Client: A tyrosine sits among acidic and nonpolar side chains at this mostly helical site on 5-formyltetrahydrofolate cyclo-ligase from Fastidiosibacteraceae. How does my 65-residue minibinder meet it?

The target: MQITEKQVLPDYQEVTAALRKINALSEASEAHALLCALFTGGAEVRIEAWMDSLMAEPIEAGDVVAQGALKVLAEMYQVTKAQFLAQDMHFDLLLPDDEEKFYMRIDALAMWCQGFLSGLGLMEIDYTKGSVEVQEAIADLIDMSRLQYDDEVTGQEDEERAYMELVEYTKVAVLLIHSEFGLKRLYS

The starting binder: MSKKELFEELKRQVREDFRAAGYSDEYIEEMIRENERLFEAGDPKGFIGLFYAIKRLFLRKVFGR

Folding the sequences together gives this model.
Amino acid sequence: MQITEKQVLPDYQEVTAALRKINALSEASEAHALLCALFTGGAEVRIEAWMDSLMAEPIEAGDVVAQGALKVLAEMYQVTKAQFLAQDMHFDLLLPDDEEKFYMRIDALAMWCQGFLSGLGLMEIDYTKGSVEVQEAIADLIDMSRLQYDDEVTGQEDEERAYMELVEYTKVAVLLIHSEFGLKRLYS
Amino acid sequence: MSKKELFEELKRQVREDFRAAGYSDEYIEEMIRENERLFEAGDPKGFIGLFYAIKRLFLRKVFGR
């Protein structure tokens, strides 16, 4: 019984530390987004397949530090899976806290989109046969994956609101893709 | 608030926001009709599609201005 577990992702810094301990090449946002992409195609996502995509080399069985880090990643996997299966139209993006510098949050959002698109590339799904809305959503995510932060921008109120709208759009775009391909896979 | 009541409120919001953005009533009602068909069939895409439309409209303002 998981009496202390909540349906909340591990925090960004905790995931970052875990990835560092296994010498992963992915940033935290990229790793989470890749996992989300795999779930958009259906419920059966093997945790080993996702973890293998993050690592340059296999983890040795006796590496206690790496095994502890894998536990954090397994927690992220379970929370994400629960969010996609719940069908309450809610999931979270793994992004730096609102207290972090604005350019870091913009960079992380772009990396989230890059990781998501990479994950879509692993799916055996022909997105060109998707609806116009899915094709639009993917094109928009490509644009967002290329976001660049101007060093002269200071995270003012208008920029913060725009960032929040980009995050909300990303969530809904992912849910749209999931609704078209995740449901189809469950019925096939 | 029931799922149907939420969907009716979402349609109202789509009409309001798209009219303010200058879209024709013909365009708006065609989009709503397509999502209504899915919603009545029990397809979650019916509800999600209208949410998507509103959020994409705001995305255009962020990048197009």

Consultant: That is target Y169, and binder Y52, K55, R56 and L59 all rest against it from helix 3. Earlier in that helix, P44 and I48 cover a nonpolar patch, while K45, K55 and R56 form salt bridges with the target's acids. Every structure and outcome here is computed, with no experimental confirmation. We compare each mutant with the template, meaning the best design so far. Residues we discuss with numbers above 65 belong to the target, and the others to the binder.

Client: Binder I48 lies against target M89, L175 and L176. Is it correct to say that the I48->A mutant outperforms the template?

Consultant: No, it is predicted to underperform. The mutant cannot be placed reliably on the target, so its contacts are unknown. Alanine is probably too short to cover the nonpolar surface that isoleucine buries.

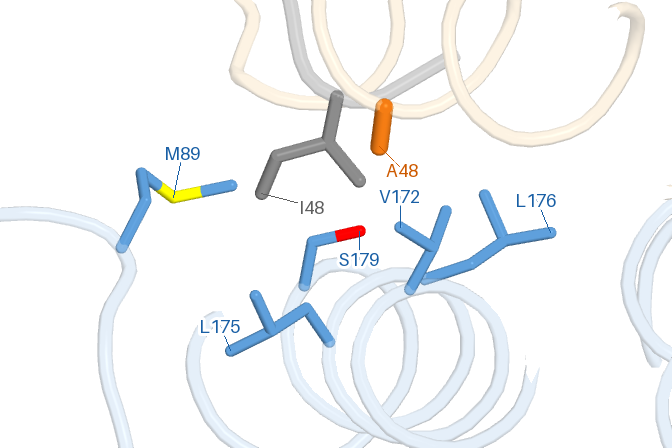
I48->A near target M89, L175 and L176, with the old side chain gray, the new one orange and target residues blue. Only one of the repeated predictions is pictured each time, with dashes for its possible hydrogen bonds; the description keeps to bonds found in a majority of the models.

Client: Binder P44 rests on target L183. Does P44->V improve recognition?

Consultant: No, predicted recognition is essentially unaffected, and proline stays. Valine only grazes L183, while binder K45 trades its contact with target L176 for one with S179. Close packing on L183 seems to matter little here.

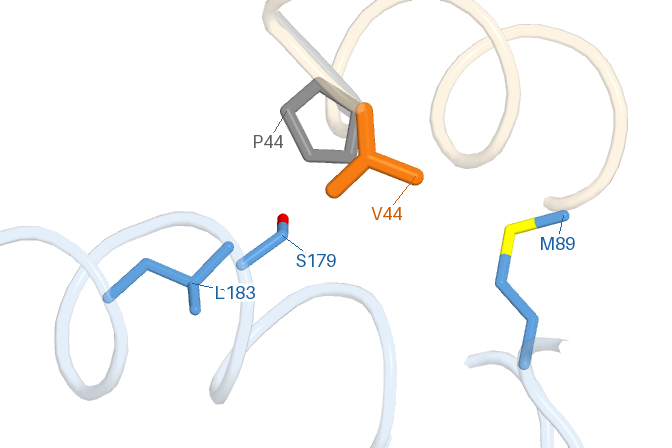
P44->V beside target M89, S179 and L183.

Client: Binder F51, in helix 3, leans on target V172. Does F51->M help, hurt or make no difference?

Consultant: It helps greatly in the prediction, and M51 enters the template. Methionine hardly reaches V172, so the contacts don't explain the gain. A flexible chain may be easier to accommodate than a rigid ring.

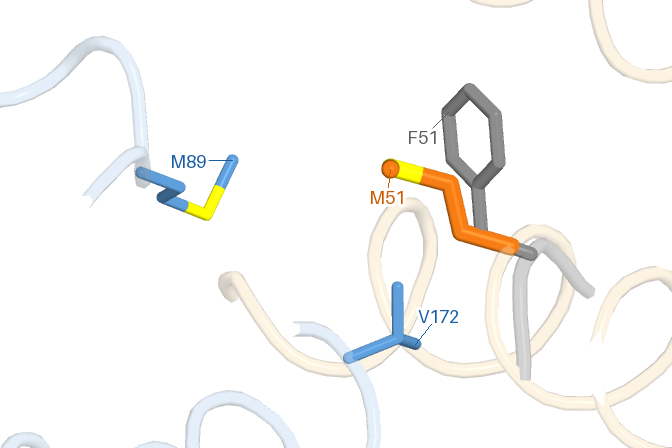
F51->M with target M89 and V172.

Client: Binder L59 touches target D140 and Y169. Does the L59->V mutant gain or lose affinity?

Consultant: It gains predicted affinity, so V59 is carried forward. Valine lies against target L166 and Y169. Binder Y52 adds a hydrogen bond to Y169, and binder R65 a salt bridge to D140. The shorter side chain may free that aspartate for a charged partner.

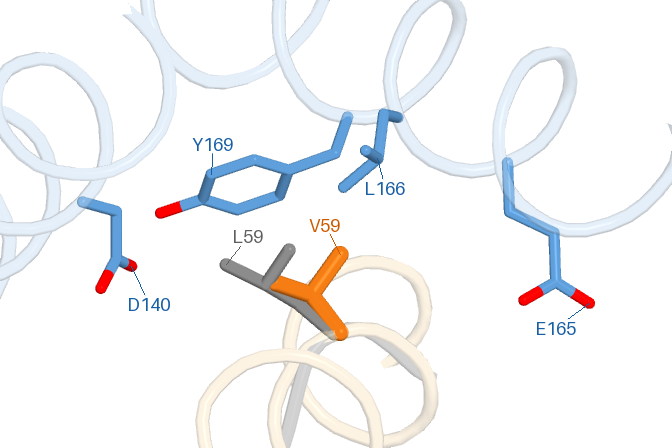
L59->V among target D140, E165, L166 and Y169.

Client: In this template, binder K55 lies along target E168, Y169 and V172. Does K55->P strengthen binding?

Consultant: No, predicted binding gets much weaker. Proline keeps only the Y169 contact. Binder P44 reaches target Y187, but Y52 loses its hydrogen bond to the backbone of target A137. Proline lacks the amide hydrogen that a helix needs, so it probably distorts helix 3.

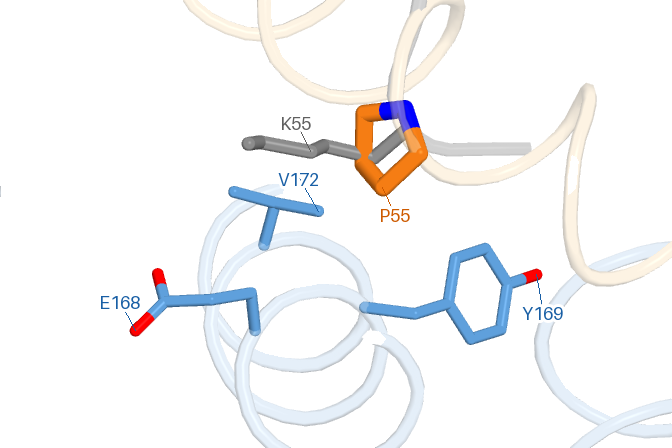
K55->P facing target E168, Y169 and V172.

Client: Binder R65, in the terminal loop, forms salt bridges with target D140 and D143. Would R65->Y compromise the binder's hold?

Consultant: Yes, the hold is expected to loosen. Tyrosine hydrogen-bonds to both aspartates and rests on D140, while binder Y52 loses its hydrogen bond to target Y169. A neutral hydroxyl is likely a poor substitute for a positive charge beside two acids.

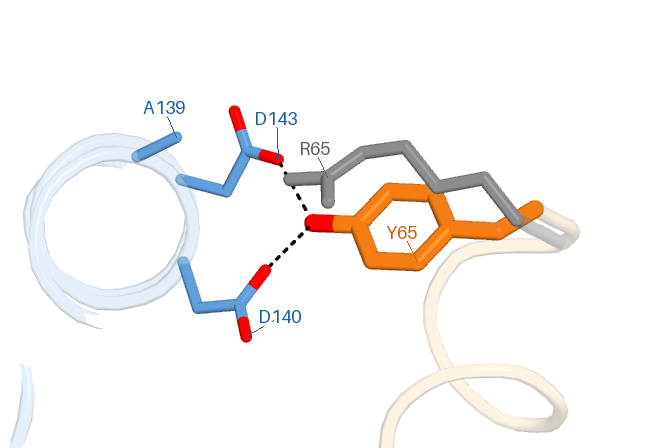
R65->Y near target A139, D140 and D143.

Client: Binder Y52 nestles among target E133, A137, Y169, V172 and L176. It hydrogen-bonds to E136, Y169 and the backbone of E133 and A137. Is it fair to say that Y52->R outperforms the template?

Consultant: No, its computed performance is far worse. Arginine forms salt bridges with target E136 and D140 and keeps much of the packing, but the backbone hydrogen bonds disappear. Binder R56 also loses its bridge to E136. The two arginines may compete, and added charge apparently cannot replace tyrosine's fit.

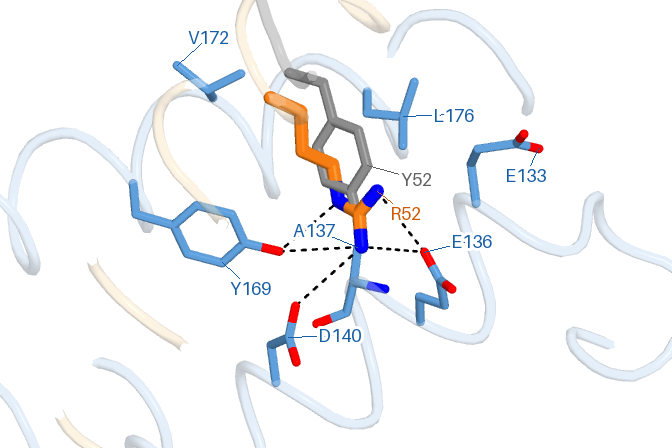
Y52->R amid target E133, E136, A137, D140 and Y169.

Client: Does Y52->H, which puts a smaller ring into that same pocket, improve recognition?

Consultant: No, modelled recognition worsens sharply. The binder sits differently on the target, and histidine contacts only E136, with a hydrogen bond. It is probably too short and polar to span the pocket as tyrosine does.

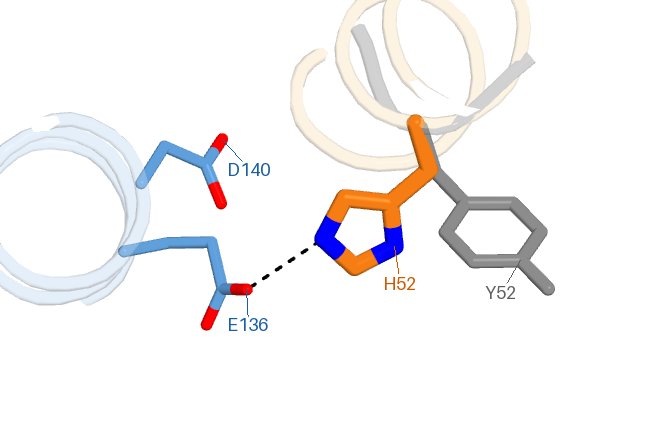
Y52->H near target E136 and D140, with the old binder laid onto the new pose.

Client: Back at binder K55, against target E168, Y169 and V172, how would you rate K55->I?

Consultant: Neutral, by prediction, so lysine stays. Isoleucine touches the same residues. Taken with the proline result, this suggests that the position needs hydrocarbon packing and an intact helix more than a charge.

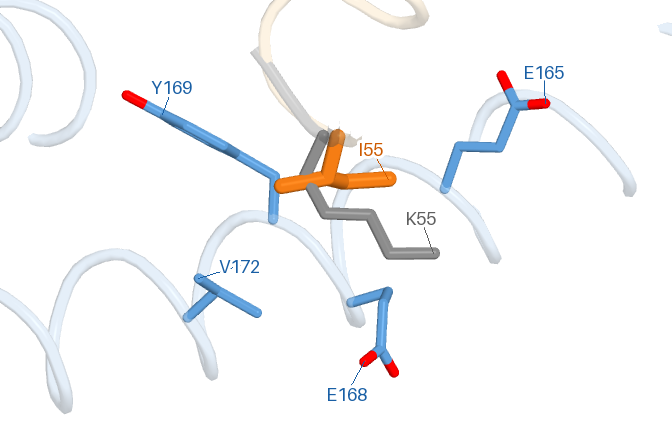
K55->I alongside target E165, E168, Y169 and V172.

Client: Binder F58, in helix 3, only brushes target E165. Does F58->A gain or lose affinity?

Consultant: It gains affinity in the prediction, and A58 joins the template. Alanine also just brushes E165, and binder F47 loses contact with target M89, so no new contact accounts for the gain. Perhaps a bulky ring at this acidic edge hinders the seating of the helix.

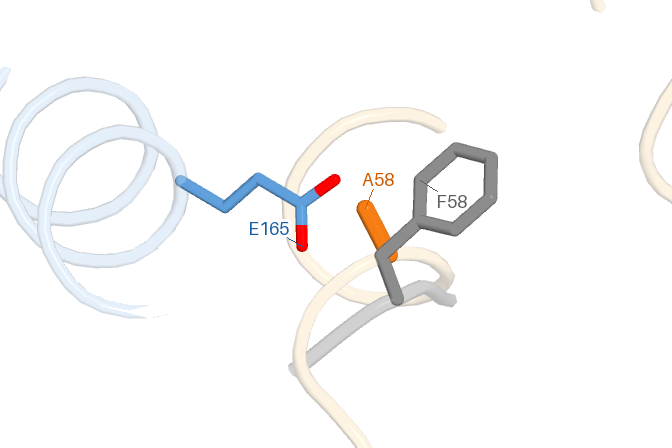
F58->A opposite target E165.

Client: Binder F63, in the terminal loop, covers target D140, D143, M144 and Y169. Does F63->L strengthen binding?

Consultant: No, computed binding stays about the same, and phenylalanine remains. Leucine keeps D140 and picks up target L166 while giving up the others. A different sizeable nonpolar group can apparently serve here.

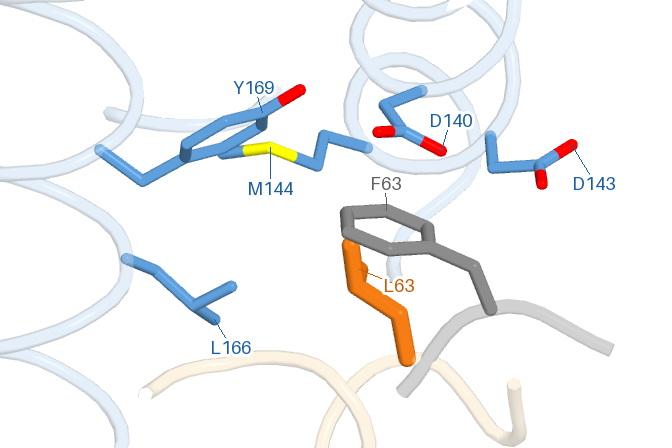
F63->L among target D140, D143, M144, L166 and Y169.

Client: Binder Y52 has all its earlier pocket contacts in this template and also touches target A173. Would Y52->N compromise the hold?

Consultant: Yes, severely, according to the prediction. Asparagine touches only target L176 and makes none of tyrosine's hydrogen bonds. Binder K45 also comes near the like charge of target K184. The amide likely falls short of the pocket's polar partners and leaves its nonpolar walls uncovered.

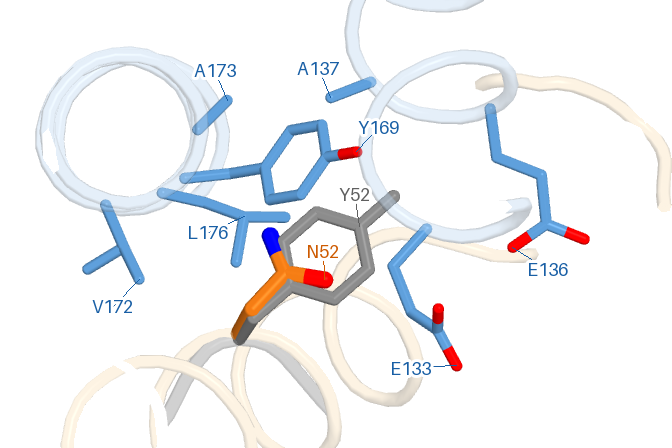
Y52->N with target E133, E136, A137, Y169 and L176.

Client: F63->S puts a small polar group where the binder's ring meets target D140, D143, M144 and Y169. Does this mutant outperform the template?

Consultant: No, it is predicted to fall far behind. Serine finds no lasting contact, binder R56 loses its salt bridge to target E136, and binder V62 shifts from target L166 to A162. The loop probably needs a nonpolar anchor, which leucine supplies and serine cannot.

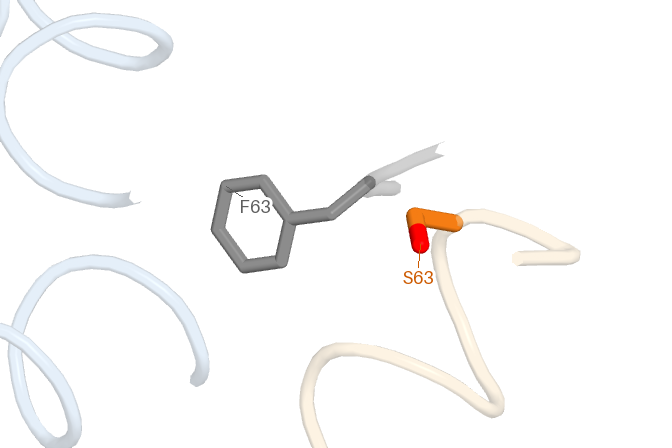
F63->S, with the old binder laid onto the new pose and no target residue close enough to draw.

Client: With A58 in place, does Y52->R improve recognition at the pocket that tyrosine fills between target E133, A137 and Y169?

Consultant: No, predicted recognition again worsens greatly. This time the binder adopts a different placement. Arginine touches target E136 and Y169 and pairs with E136 and D140, without the backbone hydrogen bonds. In both templates, salt bridges seem a poor trade for the ring and its hydroxyl.

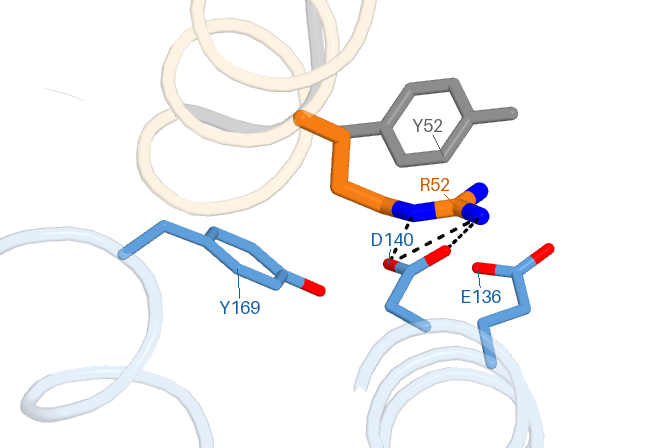
Y52->R near target E136, D140 and Y169, with the old binder laid onto the new pose.

Client: F63->Y adds a hydroxyl to the binder ring lying on target D140, D143, M144 and Y169. Does it help, hurt or change nothing?

Consultant: It hurts predicted binding badly. Tyrosine lies on target A162 and L166 instead. Binder V62 loses L166, and binder R65 loses its salt bridge to D140. The hydroxyl may be hard to bury in phenylalanine's place, forcing the loop to rearrange.

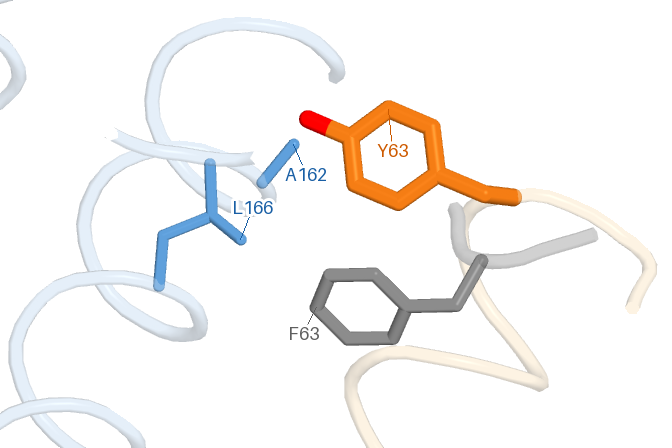
F63->Y beside target A162 and L166, with the old binder laid onto the new pose.

Client: Y52->F removes the hydroxyl from the binder residue that hydrogen-bonds to target E133, E136, A137 and Y169. Is affinity gained or lost?

Consultant: Predicted affinity is lost, though less than with the other replacements here so far. Phenylalanine still sits against target E133, A137, Y169, A173 and L176, but the hydrogen bonds are gone. This suggests that the ring and the hydroxyl each contribute.

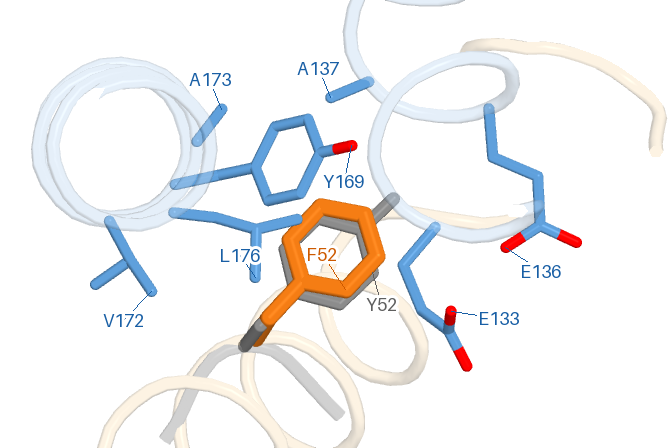
Y52->F amid target E133, E136, A137, Y169, A173 and L176.

Client: Binder A58 makes only glancing contact with target E165. Does A58->Y strengthen binding?

Consultant: No, modelled binding gets weaker. Tyrosine does press against E165, but binder Y52 loses target V172 and A173, and binder K55 loses V172 too. As alanine beats both aromatic residues, bulk at this edge may disturb more valuable packing at the centre.

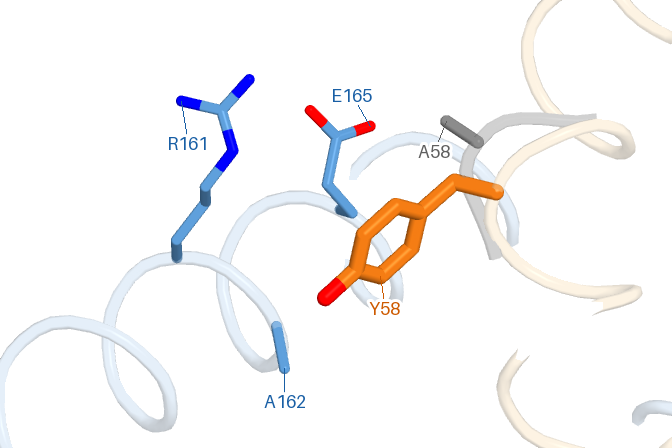
A58->Y near target R161, A162 and E165.

Client: Y52->L puts a branched hydrocarbon where the binder's tyrosine links target E133 and A137 with the helix carrying Y169. Would that compromise the hold?

Consultant: Yes, the expected hold is far weaker. Leucine touches target Y169, V172 and A173, but misses E133 and A137 and makes no hydrogen bonds. Binder F63 also slips off target D140 and Y169. Covering just one wall of the pocket appears insufficient.

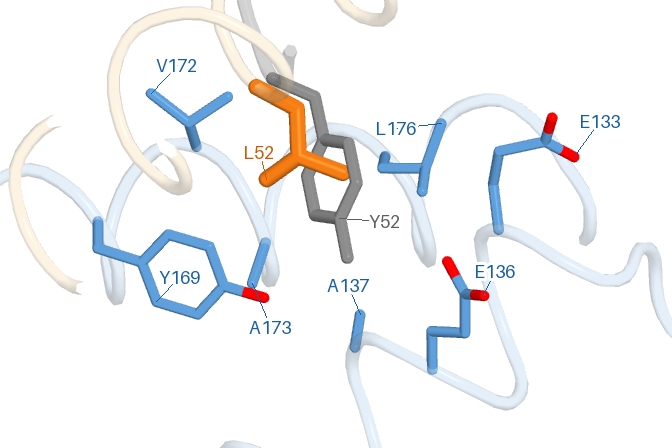
Y52->L with target E133, A137, Y169, V172 and A173.

Client: Which design ranks highest overall?

Consultant: The one carrying F51->M, L59->V and F58->A. It is predicted to bind far better than the start, and its interface is modelled with confidence.

Its sequence: MSKKELFEELKRQVREDFRAAGYSDEYIEEMIRENERLFEAGDPKGFIGLMYAIKRLAVRKVFGR

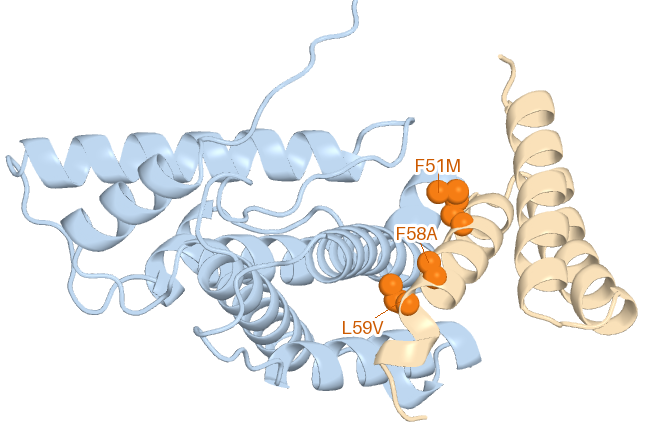
The whole final complex, with the target pale blue, the binder pale orange and the side chains that differ from the start as orange spheres.

Client: What does this target want from a binder?

Consultant: The predictions favor an unbroken helix laid across target Y169, with tyrosine at binder position 52. Its ring fills the pocket and its hydroxyl reaches polar partners, a combination that no tested replacement matches. On one side, they favor isoleucine over alanine at 48, against target M89, L175 and L176. On the other, they favor phenylalanine or leucine at 63. Binder R56 and R65 pair with the acidic stretch of target E136, D140 and D143, although only R65 is tested by mutation.

Around these anchors, less bulk is favored: methionine over phenylalanine at 51, valine over leucine at 59, and alanine over an aromatic ring at 58. Position 44 accepts proline or valine, and 55 accepts lysine or isoleucine. The predictions argue against proline in mid-helix, serine or tyrosine at 63, tyrosine in place of the charge at 65, and giving up Y52, even for new salt bridges.